# Mutating a minibinder against an LpdD-like protein

The target is the LpdD-like chaperone-like domain-containing protein from Candidatus Desulfovibrio trichonymphae.

Target sequence: MRRFTAKCGRIAITLHLLRMGPDAQVVISGGRAHLGAVALAFPTADGTRPREQAIRLPGHREDNLAAHAARRMATALGCAVCVSAGIHYEHITQEEIALAENLAADLTERCLTALANRGVTPC

Starting binder sequence: MTKSEREIIELALKLLDAAKEAQEKGDKKAARKYIRELRDVLKNGDLGSGGINLIFLAYDIIGIAELMLRPNIKVPEKTIKEFREEVKSMA

Every structure and binding effect described here is a computer prediction, not a measurement.

## 1. F83->E

In the starting binder, F83 on helix 4 lies against the target's R49. How does F83->E look for binding?

Prediction: Very poor; binding deteriorates sharply, and the model cannot place the binder reliably. Although glutamate could pair with arginine, R49 seems to need the broad face of a ring here.

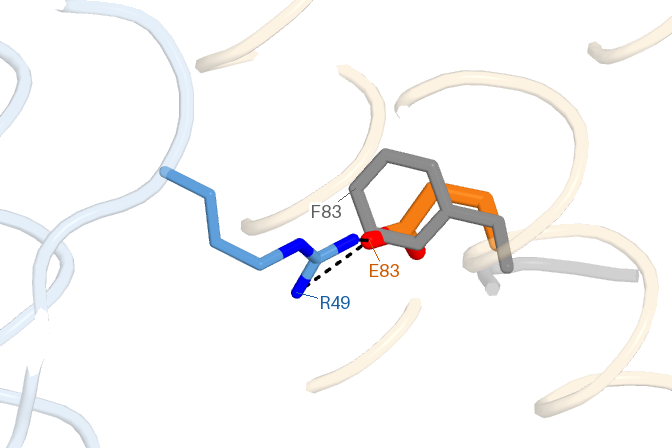
F83->E beside target R49, with the old side chain in gray, the new one in orange and the target in blue. Here and below, any dashes link polar atoms that lie close in one sampled model; the description keeps to bonds found in a majority of the models.

## 2. I55->T

Binder I55, on helix 3, only grazes target N102. In the computational model, does I55->T tighten or loosen the complex?

Prediction: It tightens the complex, and this variant becomes the best design so far. Threonine meets N102 just as lightly, so the contacts do not explain the gain. A smaller, polar residue may suit the edge of the interface.

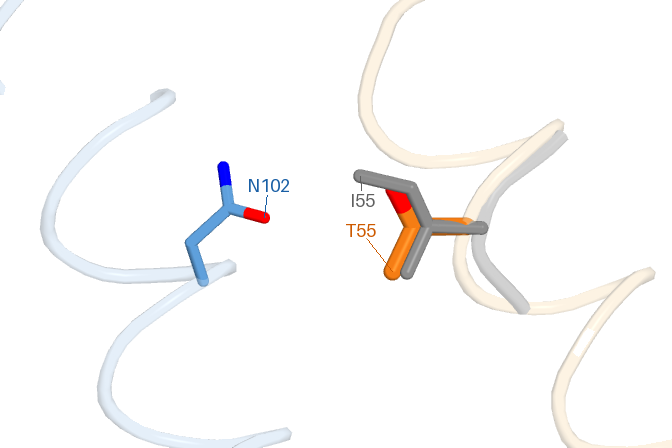
I55->T with target N102.

## 3. I52->V, K78->N and T79->V

The binder's loop residue I52 rests on target E101 and N102. On helix 4, K78 brushes target T48 and T79 leans on target R49. True or false: combining I52->V, K78->N and T79->V strengthens binding.

Prediction: False; binding gets much weaker. V52 keeps E101 but loses N102, N78 has no lasting contact, and V79 sits against T48 and R49. The shorter side chain at 52 or the missing hydroxyl at 79 could matter, but the mutations cannot be judged separately.

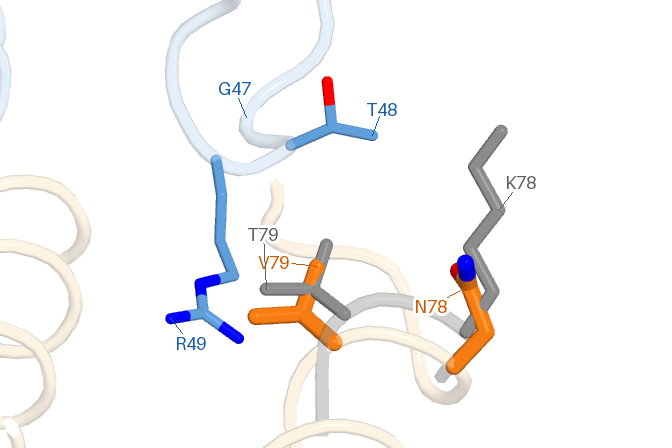
T79->V and K78->N with target G47, T48 and R49.

## 4. G63->L

G63, on binder helix 3, makes faint contact with target R72 and T75. How does G63->L look for binding?

Prediction: Very poor; binding falls steeply, and no dependable arrangement of the complex emerges. Glycine probably lets the binder and target helices approach closely, leaving no room for leucine.

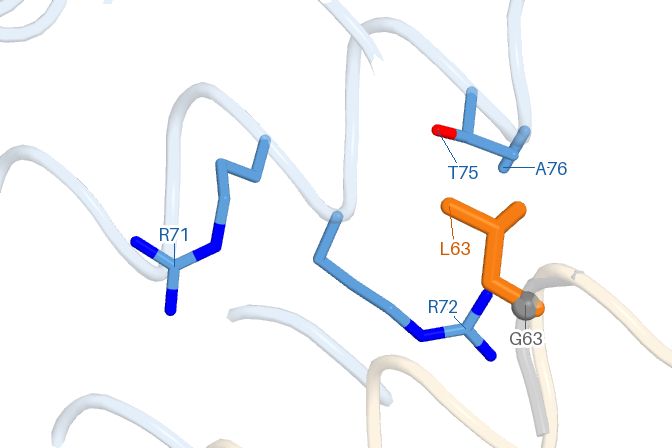
G63->L, with the variant overlaid on the earlier design's pose, near target R71, R72, T75 and A76.

## 5. R70->K

From a binder loop, R70 hydrogen-bonds to the backbone of target A76 and lies against target P122. Does R70->K tighten or loosen the modelled complex?

Prediction: Neither; binding is about the same, and R70 stays. Lysine only skims target T75 and A76, which suggests that the arginine's contacts add little.

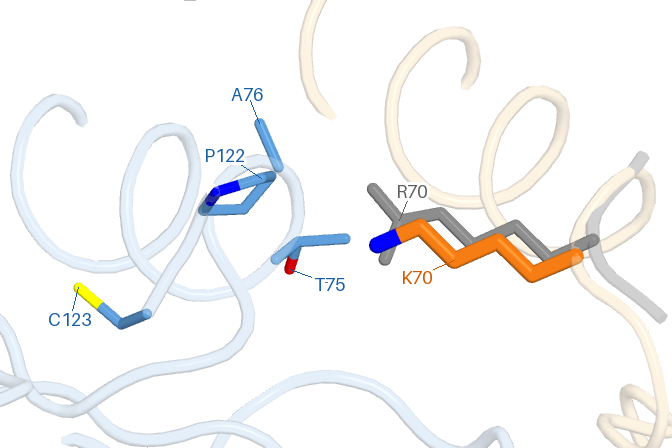
R70->K with target T75, A76, P122 and C123.

## 6. K74->T

The binder's loop residue K74 lightly touches target D46 and G47. True or false: K74->T strengthens binding to the target.

Prediction: False; binding is essentially unchanged, and the mutation is not kept. Threonine makes the same glancing contacts, so any attraction between the lysine and D46 appears unimportant.

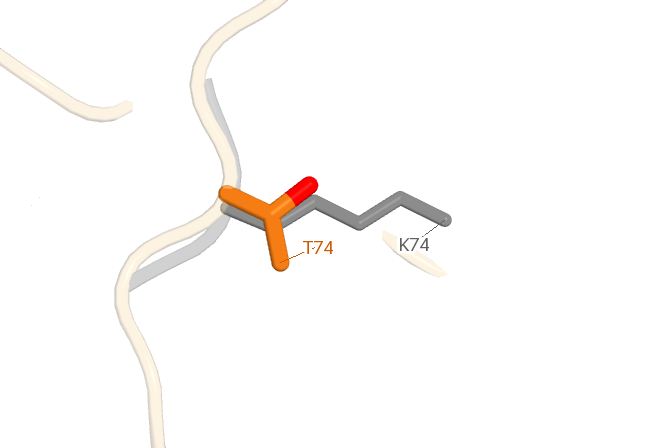
K74->T, with no target residue near enough to be drawn.

## 7. F83->Y

Tyrosine adds a hydroxyl to the ring of binder F83, which rests on target R49. How does F83->Y look for binding?

Prediction: Poor; binding deteriorates. Y83 still meets R49, but binder D60 loses its salt bridge to that arginine, and binder I64 and T79 lose their packing against it. The hydroxyl may nudge R49 out of a snug pocket.

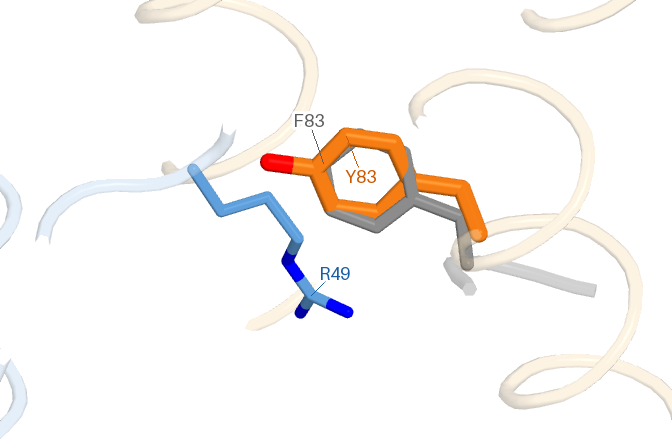
F83->Y with target R49.

## 8. T55->I, E66->D and L69->E

On binder helix 3, T55 grazes target N102, E66 forms a salt bridge with target R72, and L69 has no consistent partner. In the model, do T55->I, E66->D and L69->E together tighten or loosen the complex?

Prediction: They loosen it. D66 hardly reaches R72, I55 grazes N102, and E69 finds no partner. Binder Y59 also loses its packing against target H68. Undoing the helpful I55->T and shortening the acid at 66 are both plausible causes, though neither is isolated here.

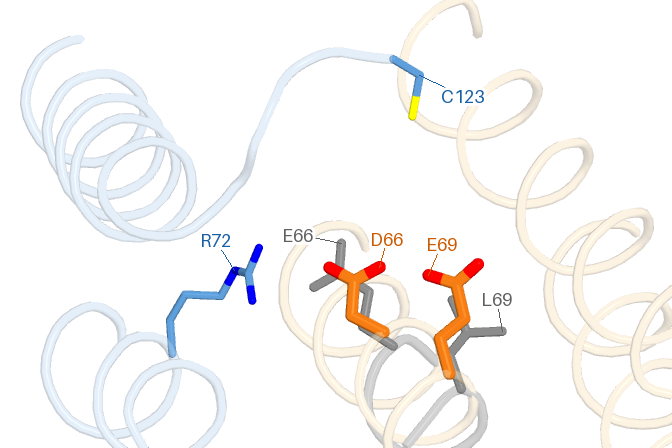
E66->D and L69->E with target R72 and C123.

## 9. I52->F

Binder I52 reaches from its loop to target E101 and N102. True or false: I52->F strengthens binding to the target.

Prediction: False; binding gets far weaker. F52 holds no stable contact, although binder F56 now meets target E101 and binder Y59 meets target A105. The bulky ring may fit poorly beside this polar patch and shift how helix 3 sits.

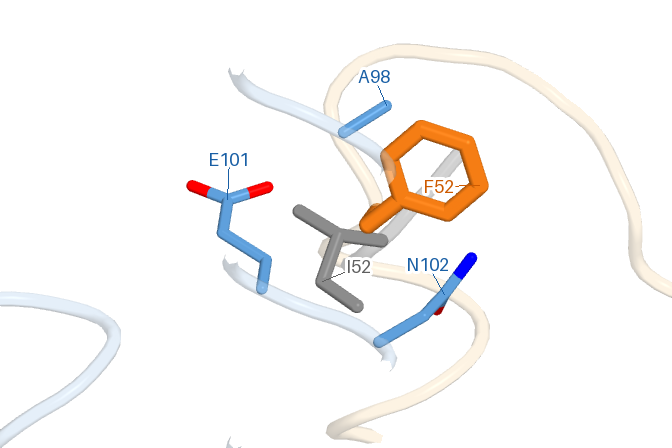
I52->F with target A98, E101 and N102.

## 10. I64->V

I64, on binder helix 3, is one of the side chains pressed against target R49. How does I64->V look for binding?

Prediction: Poor; binding weakens. Valine, one carbon smaller, only just reaches R49, and probably leaves a gap in the pocket around it.

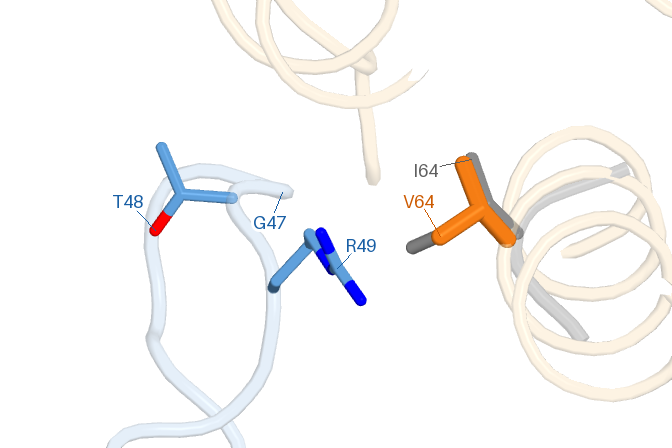
I64->V with target G47, T48 and R49.

## 11. F56->Y

F56, on binder helix 3, lies across target N64, L65 and H68. In the computational model, does F56->Y tighten or loosen the complex?

Prediction: It tightens the complex, so the best design so far now carries I55->T and F56->Y. Tyrosine keeps N64 and H68 but gives up L65. No new contact explains the gain, though a hydroxyl may suit these largely polar surroundings.

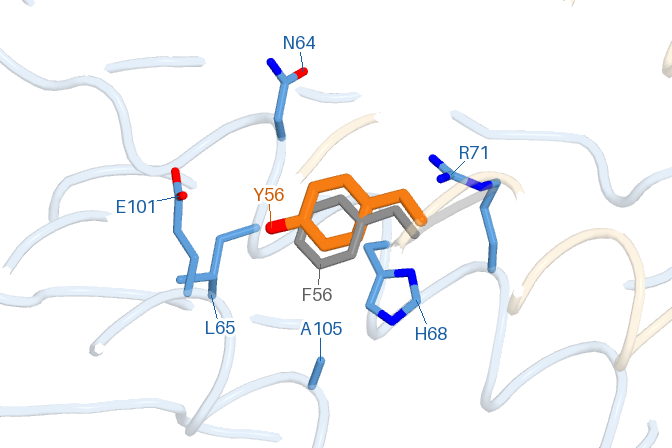
F56->Y with target N64, L65, H68, R71, E101 and A105.

## 12. Y56->K, I73->K and T79->D

Binder Y56 rests on target N64 and H68, and the loop residue I73 brushes target G47. Binder T79 now hydrogen-bonds to the backbone of G47 as well as touching target R49. True or false: combining Y56->K, I73->K and T79->D strengthens binding.

Prediction: False; binding gets much weaker, and the binder's placement becomes uncertain. Lysine removes the ring at 56, and aspartate lacks threonine's hydrogen-bond donor. Either could hurt, but no single mutation can be blamed.

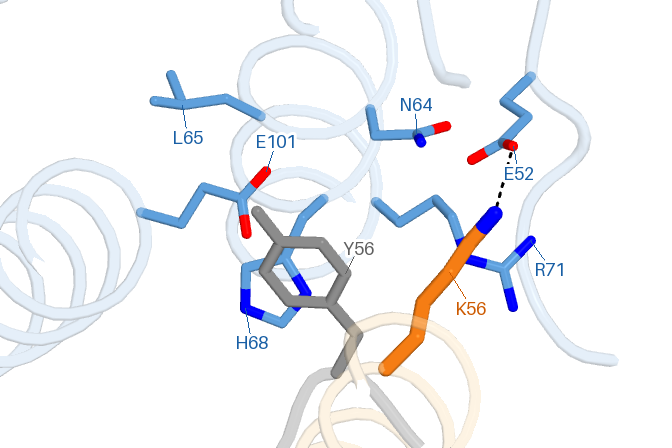
Y56->K with target E52, N64, L65, H68, R71 and E101.

## 13. V75->S

V75, in a binder loop, has only marginal contact with target G47. How does V75->S look for binding?

Prediction: Very poor; binding deteriorates greatly. S75 skims target D46, and binder K74 settles against that aspartate, while binder P76 loses its hold on target G47 and T48. Valine probably shapes the loop so that P76 can reach the target, a role its own contacts would not reveal.

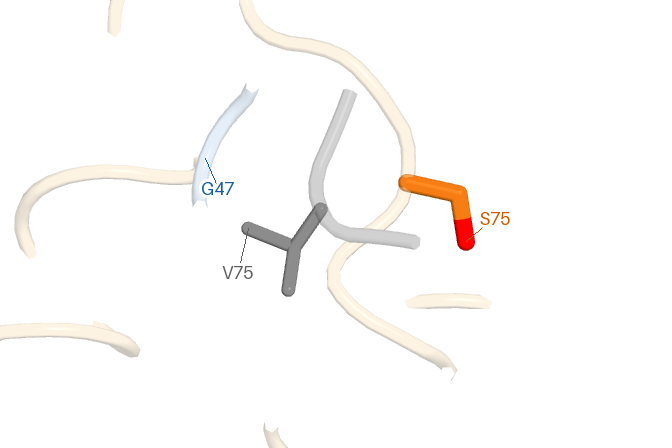
V75->S with target G47.

## 14. T55->K, I62->R and F83->N

On binder helix 3, T55 grazes target N102 and I62 grazes target R72, while F83 on helix 4 supports target R49. Do T55->K, I62->R and F83->N together tighten or loosen the modelled complex?

Prediction: They loosen it severely, leaving no trustworthy binding position. Loss of the ring is a likely cause, given the other variants at 83, but the two added positive charges may contribute.

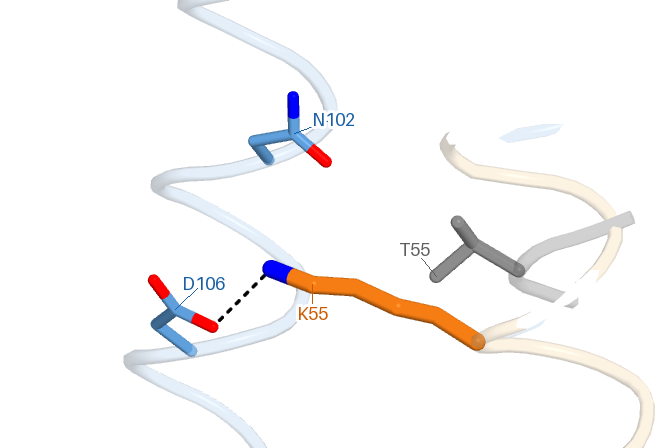
T55->K with target N102 and D106.

## 15. S49->P, I52->N and Y59->D

In the binder loop before helix 3, S49 has no regular target contact, while I52 rests on target E101 and N102. On the helix, Y59 lies against target H68 and E109. True or false: combining S49->P, I52->N and Y59->D strengthens binding.

Prediction: True, binding improves, and all three mutations join the best design so far. P49 brushes target A98, N52 makes no lasting contact, and D59 both touches and hydrogen-bonds to H68. Binder Y56 gains a hydrogen bond to target E101, and binder I73 settles against target D46. The binder may be reseating to make better polar contacts, though this variant alone cannot divide the credit.

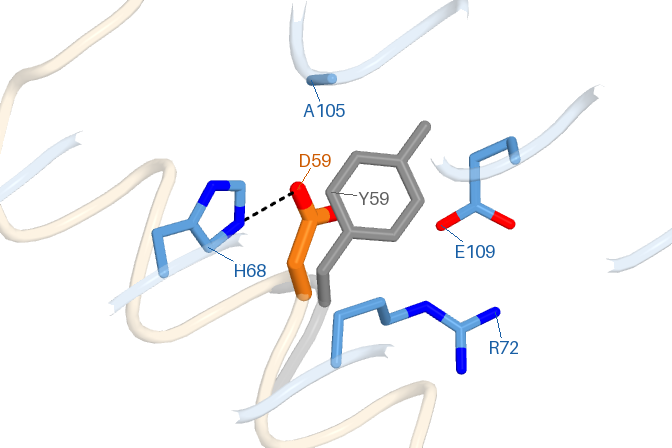
Y59->D with target H68, R72, A105 and E109.

## 16. N52->I

Binder N52 has no steady partner on the target. With P49 and D59 in place, how does the reversal N52->I look for binding?

Prediction: Poor; binding deteriorates, and N52 stays. Isoleucine regains target E101 and N102, but binder Y56 loses its hydrogen bond to E101. Packing is also lost between binder D60 and target R71, and between binder I73 and target D46, while binder D59 comes close to the like-charged target E109. In this setting, asparagine seems to help by letting the rest of the interface sit better.

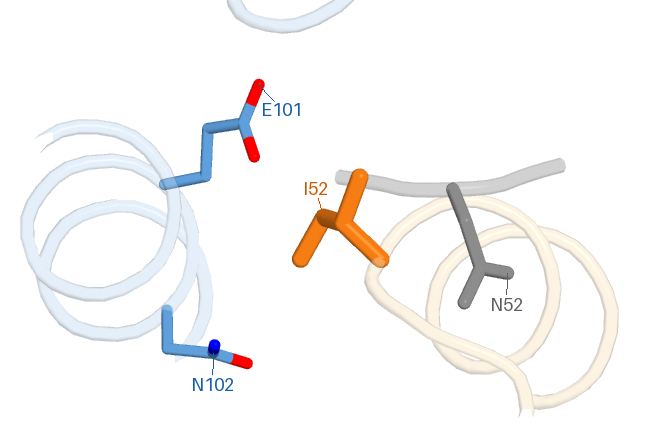
N52->I with target E101 and N102.

## Which design comes out best?

Variant 15 is the overall best, carrying S49->P, I52->N, I55->T, F56->Y and Y59->D. Its predicted binding is far better than that of the starting design, and its interface is modelled with confidence.

Final binder sequence: MTKSEREIIELALKLLDAAKEAQEKGDKKAARKYIRELRDVLKNGDLGPGGNNLTYLADDIIGIAELMLRPNIKVPEKTIKEFREEVKSMA

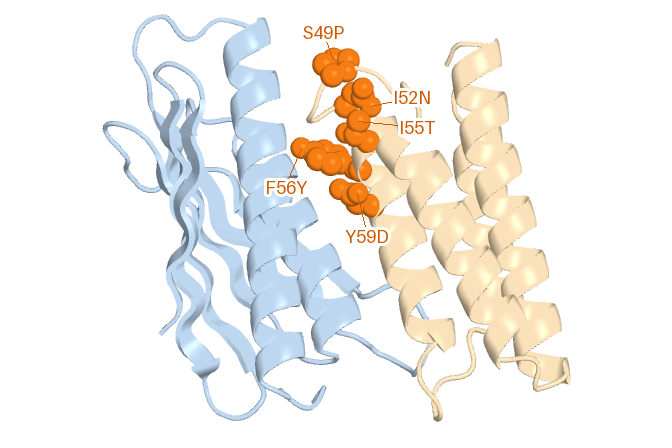
The whole final complex, with the target in pale blue, the binder in pale orange and the side chains that differ from the start as orange spheres.

## What does this target want from a binder?

The predictions favor a closely fitted pocket for target R49. Binder D60 and E86 supply salt bridges, while I64, T79 and F83 form the walls. Beside it, binder T79 hydrogen-bonds to the backbone of target G47, and binder I73 and P76 cover the target loop from D46 to T48, apparently supported by binder V75.

Along the target's helices, the predictions favor well-placed polar groups: tyrosine at binder position 56 for target N64, H68 and E101, aspartate at 60 for target R71, and glutamate at 66 for target R72. Aspartate at 59 engages target H68, though it is tested only alongside P49. Binder L67 adds a nonpolar contact with target T75. At the binder's edge, threonine is preferred to isoleucine at 55, as is asparagine at 52 once P49 and D59 are present.

The predictions argue against bulk at binder positions 52 and 63, a shorter side chain at 64, serine at 75, and replacing F83, even with tyrosine. They also suggest judging a residue by its effect on the whole interface, since one with little direct contact can still matter greatly.